The binder covered a patch of helices, loops and a neighbouring strand on a GntR-type helix-turn-helix (HTH) domain protein from Micromonosporaceae. This surface mixed exposed hydrophobic side chains with small residues and several arginines.

Target sequence: MLDHQSGVPAWRQVADHLRGRIAAGDWPAGALISPTLRLMDEYGVGAATVRRAVRALQADGLVDYQHGIGIRVREPGTLRQVPVPRGCRTRARMPTAEERAEFGLADGVPVLVVMAGDLVKGVYPSDQVELVSR

Starting binder, 84 residues: MLEELLKEALEYAVDEIIEYNYFEADDLSVLVAVARKNGKYVPAVLFEMDGQIEINIVEGDYTLEEARQLAEKIFRKATEDYNN

The predicted pose of the binder on its target:
Amino acid sequence: MLDHQSGVPAWRQVADHLRGRIAAGDWPAGALISPTLRLMDEYGVGAATVRRAVRALQADGLVDYQHGIGIRVREPGTLRQVPVPRGCRTRARMPTAEERAEFGLADGVPVLVVMAGDLVKGVYPSDQVELVSR
Amino acid sequence: MLEELLKEALEYAVDEIIEYNYFEADDLSVLVAVARKNGKYVPAVLFEMDGQIEINIVEGDYTLEEARQLAEKIFRKATEDYNN
Repeated sequence: MLDHQSGVPAWRQVADHLRGRIAAGDWPAGALISPTLRLMDEYGVGAATVRRAVRALQADGLVDYQHGIGIRVREPGTLRQVPVPRGCRTRARMPTAEERAEFGLADGVPVLVVMAGDLVKGVYPSDQVELVSR
Repeated sequence: MLEELLKEALEYAVDEIIEYNYFEADDLSVLVAVARKNGKYVPAVLFEMDGQIEINIVEGDYTLEEARQLAEKIFRKATEDYNN
């Protein structure tokens, strides 16, 4: 039951509750969490609220979407999949000191850079991310 | 455009789409249908979130009217954050 009097947004309460369920082992690593329709019913909220909660869990590195299947608890040691837009180039380079610290990179681990022309679209740690074509 | 993509995705998952409702807002696209699958009437729900499509078939033994009522409830609940 969500606390509508707390001043805490519904999506945040849902996200916190889901974090707790994952931590308790309700869904082990690699398992699908409840689908969006079921979470809407369980928490008495609409789709936008569930979506926002799941995005917070994704941002925390706890879950990933699997196309056409659902939302999966992240397995330790698996690479985060990052889609590369059509027409973008990718390259590797050694990280700056700031990037190394930010991503926790060991010596000799490069970053992956996604480019649209000369514009940098993203920089990703190569030992934590897998670039996938879309 | 996204409406057609969701409809096409559902067409691959069911035998026939009988009817559907579609809603789109800034960060939410949802299609809720009454469909026929394996000789049964079922509600089907598709969500699009950040380029990801999630398909939920509500399995069960429904009459056409039961599937319609359930699909209507689902659609209202899914879009309630935008109701005025």

All the structures and binding effects described here were computed, and none was measured. Each mutant was built on and compared with the template, the best design up to that point.

## E54Q

The binder's E54, on strand 4, lay against target T36 and hydrogen-bonded to both its side chain and its backbone. Glutamine was predicted to weaken binding. The mutant could not be placed confidently on the target. Since the two side chains are nearly the same shape, the charged carboxylate probably mattered.

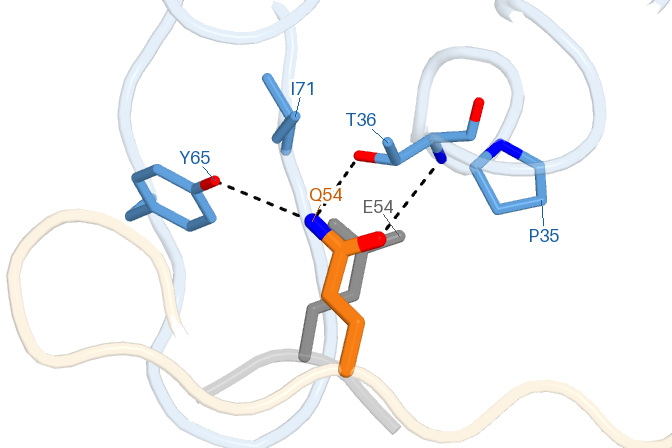
E54Q near target T36, with the old side chain gray, the new one orange and target residues blue. These views use one predicted model apiece and draw its polar contacts as dashes; the discussion ignores those that don't recur across predictions.

## E54F

Phenylalanine next replaced the same glutamate and its hydrogen bonds to target T36. Computed binding went down sharply. No reliable pose emerged, plausibly because a bulky aromatic ring cannot stand in for those polar contacts.

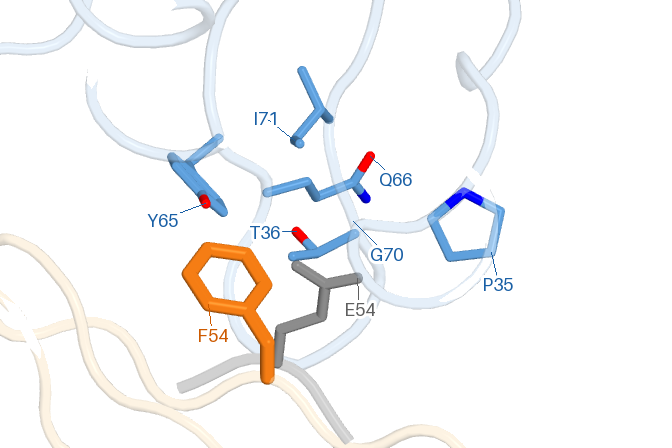
E54F laid onto the template's pose, near target P35, T36 and Y65.

## Q52M

Also on strand 4, the binder's Q52 rested against target Y65 and H67 and hydrogen-bonded to the histidine. Methionine was predicted to be neutral, and the template stayed. M52 touched both rings without the hydrogen bond, suggesting that this bond contributed little.

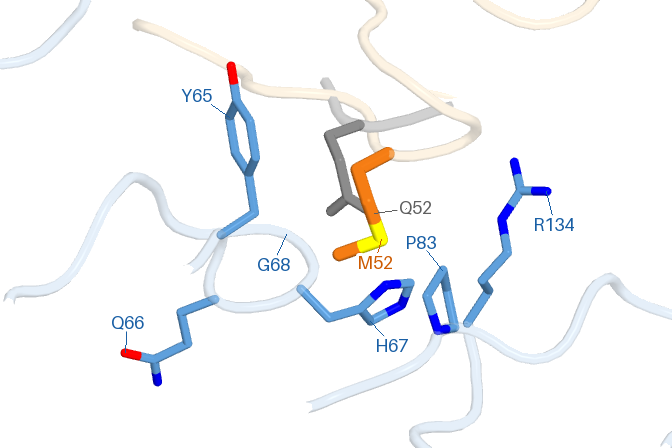
Q52M beside target Y65 and H67.

## Q52I

This mutant set the branched isoleucine where Q52 had met target Y65 and H67. Predicted binding was essentially unchanged, so glutamine remained. I52 contacted target Y65, Q66 and H67, again implying that simple packing sufficed here.

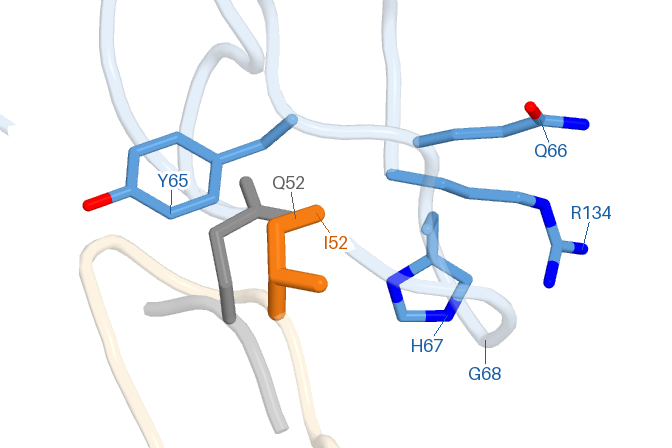
Q52I beside target Y65, Q66 and H67.

## V45Q

The binder's V45, on strand 3, only grazed target L37. With glutamine there, the design was predicted to bind far worse. Its pose became uncertain, which so marginal a contact does not explain. Valine suits β-strands and may have been supporting the binder's own fold.

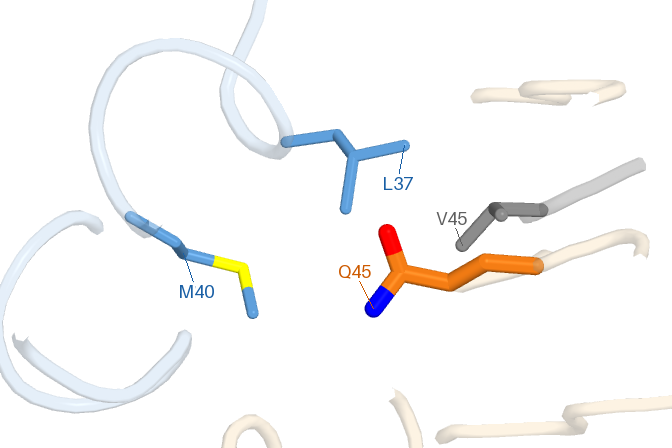
V45Q near target L37 and M40.

## E80K

On helix 2, the binder's E80 lay against target G46 and hydrogen-bonded to its backbone. Reversing the charge was predicted to be beneficial, and E80K became the template.

K80 hydrogen-bonded to the backbone of target G44 and packed against target V45 and G46. Meanwhile the binder's K77 left target G44 and V45 to form a salt bridge with target D41, and the binder's D81 gained contact with G46. The benefit may have come from this division of labour, with one lysine serving the loop and the other pairing with an acid.

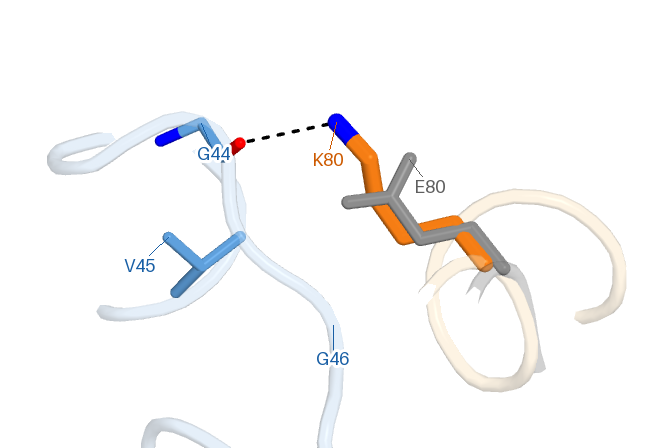
E80K at the target loop of G44, V45 and G46.

## A78P

The binder's A78, also on helix 2, touched target M40 and shared a backbone-to-backbone hydrogen bond with target A47. Proline was predicted to be strongly deleterious. No dependable binding mode was found. Proline lacks the amide hydrogen a helix relies on, so it probably distorted a segment that sat directly against the target.

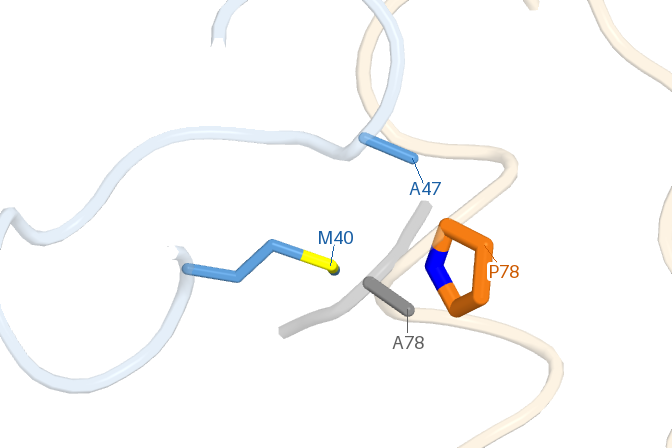
A78P near target M40 and A47.

## N56L

On strand 4, the binder's N56 packed against target L37 and hydrogen-bonded to its backbone. Predicted binding was reduced with leucine. L56 kept the packing but could not make the hydrogen bond, and the binder's A78 lost contact with target M40. A greasier side chain apparently did not make up for the missing amide.

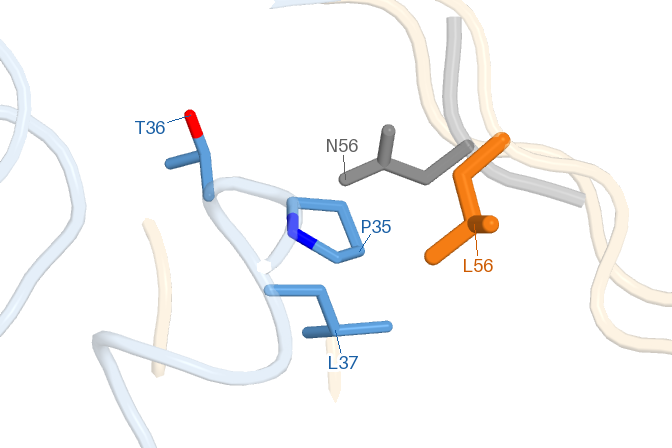
N56L beside target P35, T36 and L37.

## E54K

In the E80K template, the binder's E54 had a salt bridge to target R51 as well as its bonds to T36. Lysine was predicted to weaken binding severely. The complex could not be modelled with confidence. This mutation would remove the hydrogen-bond acceptors and bring a positive charge near the arginine, both likely costs.

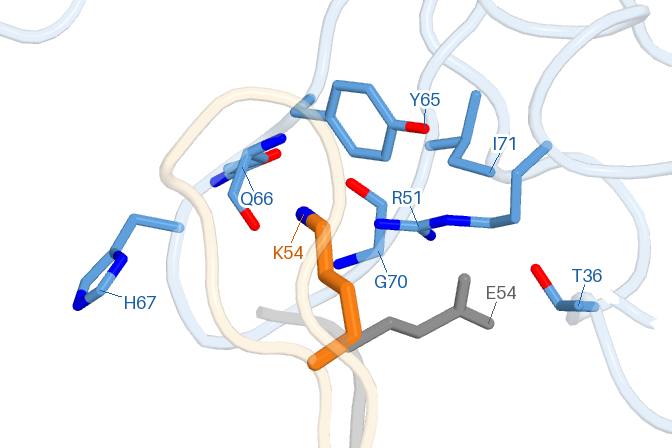
E54K laid onto the template's pose, near target T36 and R51.

## E54Q in the E80K template

Glutamine was tried again, now replacing a glutamate that engaged both target T36 and R51. Computed binding fell steeply, more than in the starting design. Once more the pose was unreliable. A neutral amide cannot form a salt bridge, which may account for the larger penalty.

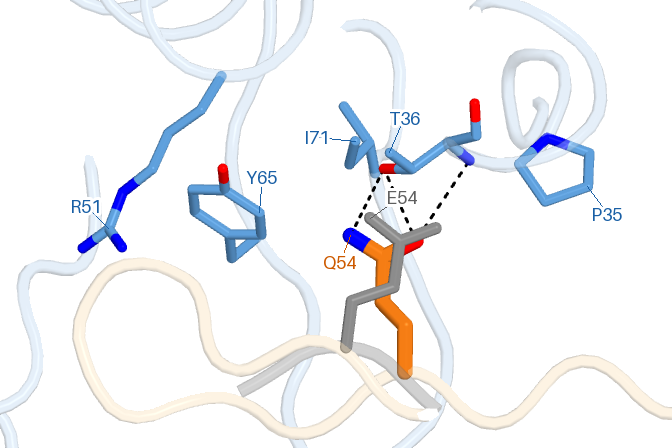
E54Q near target T36 and R51.

## Y82I

Near the end of helix 2, the binder's Y82 rested on target A48. Isoleucine left predicted binding about the same and was not kept. I82 hardly reached A48, and the binder's K80 and D81 lost contacts with target G46 and A48, respectively. A new salt bridge from binder D27 to target R55 may have offset these losses.

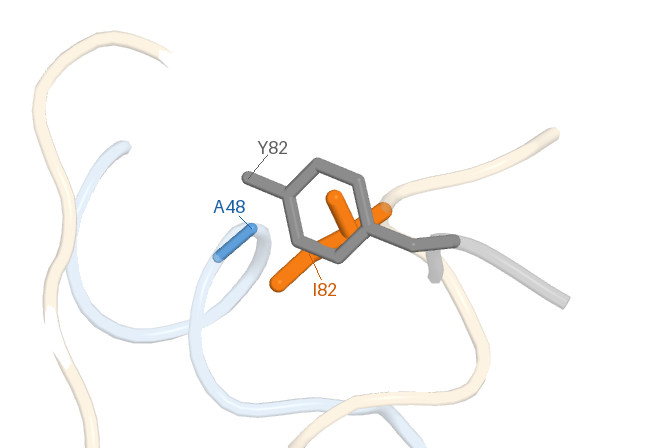
Y82I beside target A48.

## F47I

The binder's F47, on strand 3, covered target T36, M40 and A47. The isoleucine mutation was predicted to be neutral, so phenylalanine stayed. I47 still met T36 and A47, though not M40. Binder E54 gained contact with target P35, while binder N56 lost its hydrogen bond to target L37. A smaller hydrophobic side chain seemed adequate here.

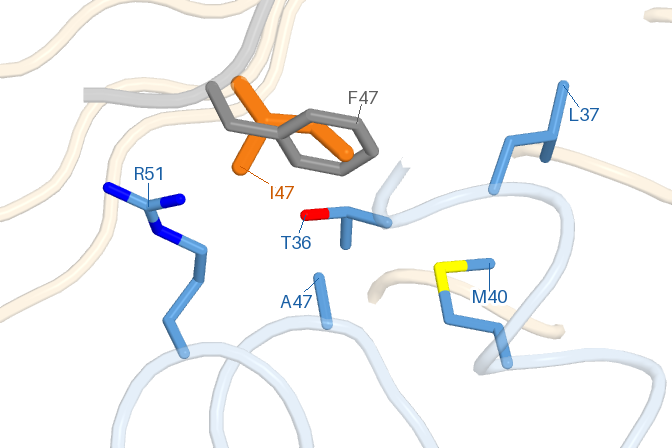
F47I among target T36, M40 and A47.

## L28F

On strand 2, the binder's L28 sat against target A47 and A48. The phenylalanine mutant was predicted to bind much better and became the new template.

F28 touched the same two alanines, but contacts shifted around it. The binder's V45 and F47 now packed against target L37, and its M49 reached target R52. Binder I74 lost its packing on L37, as did binder D81 on A48. Alanines leave room for a broad ring, which may have filled the space more fully and seated the sheet better.

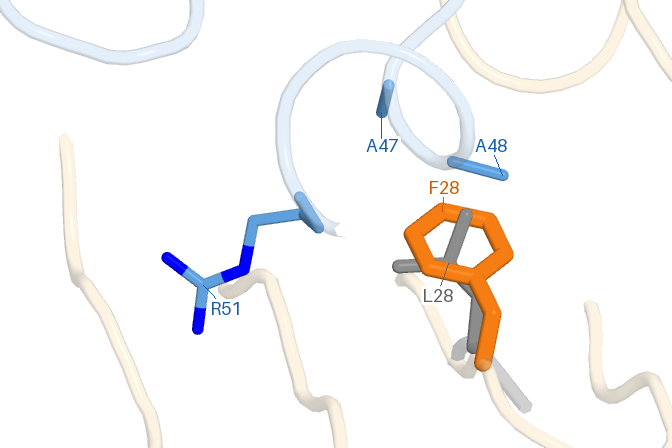
L28F beside target A47, A48 and R51.

## E54V

Valine replaced the binder's E54, which still bonded to target T36 and R51. Predicted binding was greatly reduced. The mutant had no trustworthy pose. Valine fits strands well but offers neither charge nor side-chain hydrogen bonds, consistent with the carboxylate being what every substitution here lacked.

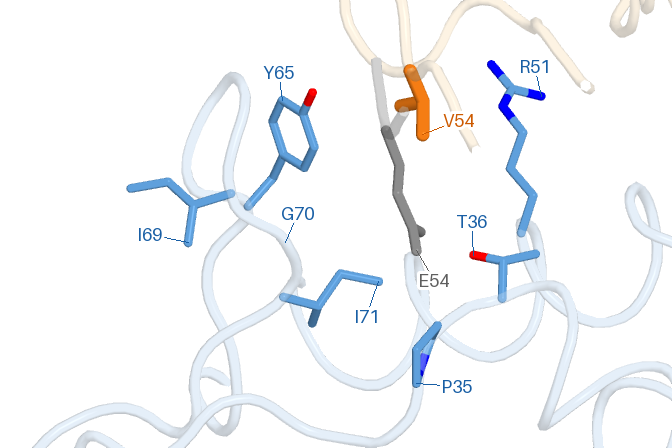
E54V near target T36 and R51.

## N56T

Threonine took the place of the binder's N56, which lay against target L37 and bonded to its backbone. This mutant was predicted to bind worse. T56 only brushed target P35 and L37, and binder I74 replaced binder V45 in packing against L37. Threonine is polar but probably too short for the hydrogen bond, which leucine had also lost.

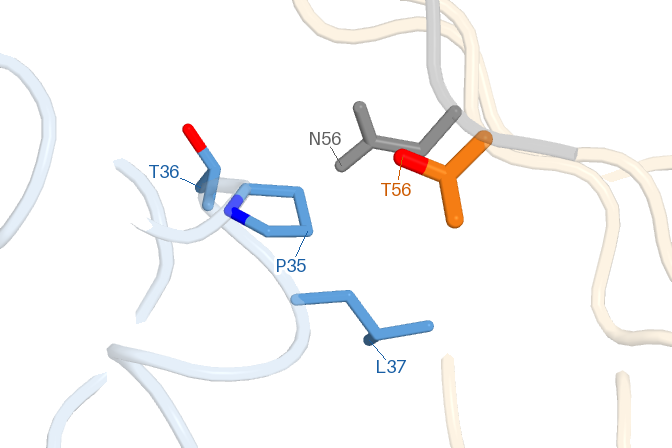
N56T beside target P35, T36 and L37.

## L10Q

The binder's L10, on helix 1, had no consistent contact with the target. With glutamine in its place, computed binding went up, and the mutation was kept. Q10 made no lasting contact either, but nearby binder E8 gained a hydrogen bond to target H67. Any effect was presumably indirect, perhaps a shift of helix 1, and the contacts do not settle the cause.

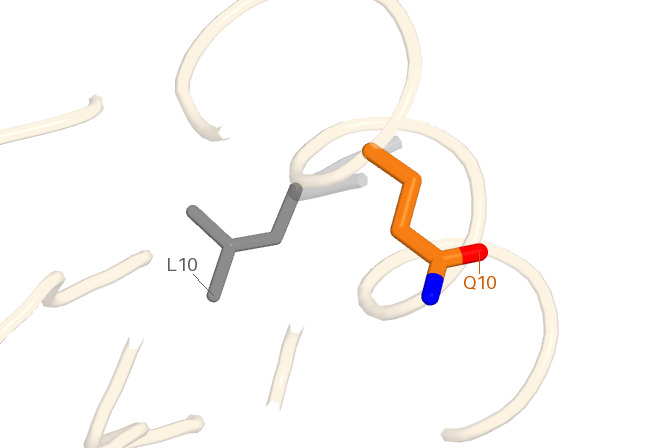
L10Q, with the old binder laid onto the new pose and no target residue close enough to be drawn.

## What this target wants from a binder

The best design carried L10Q+L28F+E80K. It was predicted to bind far better than the starting design, with a confidently modelled interface.

Final binder: MLEELLKEAQEYAVDEIIEYNYFEADDFSVLVAVARKNGKYVPAVLFEMDGQIEINIVEGDYTLEEARQLAEKIFRKATKDYNN

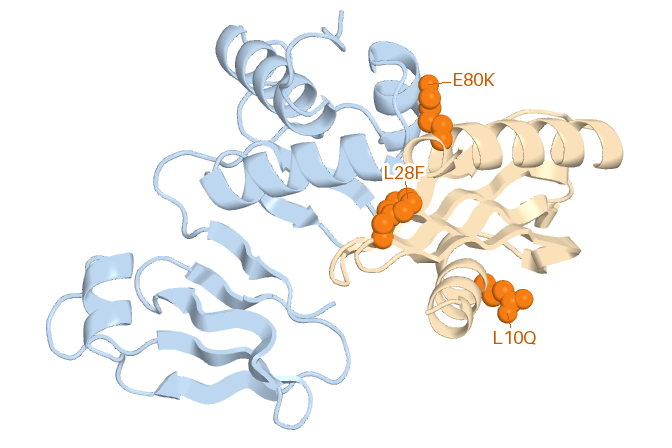
The final complex, with the target pale blue, the binder pale orange and the mutated side chains as orange spheres.

The predictions favored glutamate at binder position 54, bonded to target T36 and R51, and asparagine at 56, reaching the backbone of target L37. They also favored hydrophobic cover beside these polar contacts: phenylalanine at 28 over target A47 and A48, valine at 45 by target L37, and phenylalanine or isoleucine at 47.

On the binder's helix 2, the preferred arrangement had K80 at the target's G44–G46 loop, K77 paired with target D41, and A78 close against target A47. Glutamine was favored over leucine at binder position 10, away from the contact surface. Binder acids E4, E8, D27 and D50 paired with target arginines in the final model, though none was tested by mutation.

Binder positions 52 and 82 tolerated the hydrophobic replacements tried. The predictions argued against removing the carboxylate at 54, putting leucine or threonine at 56, placing glutamine at 45, or interrupting helix 2 with proline at 78.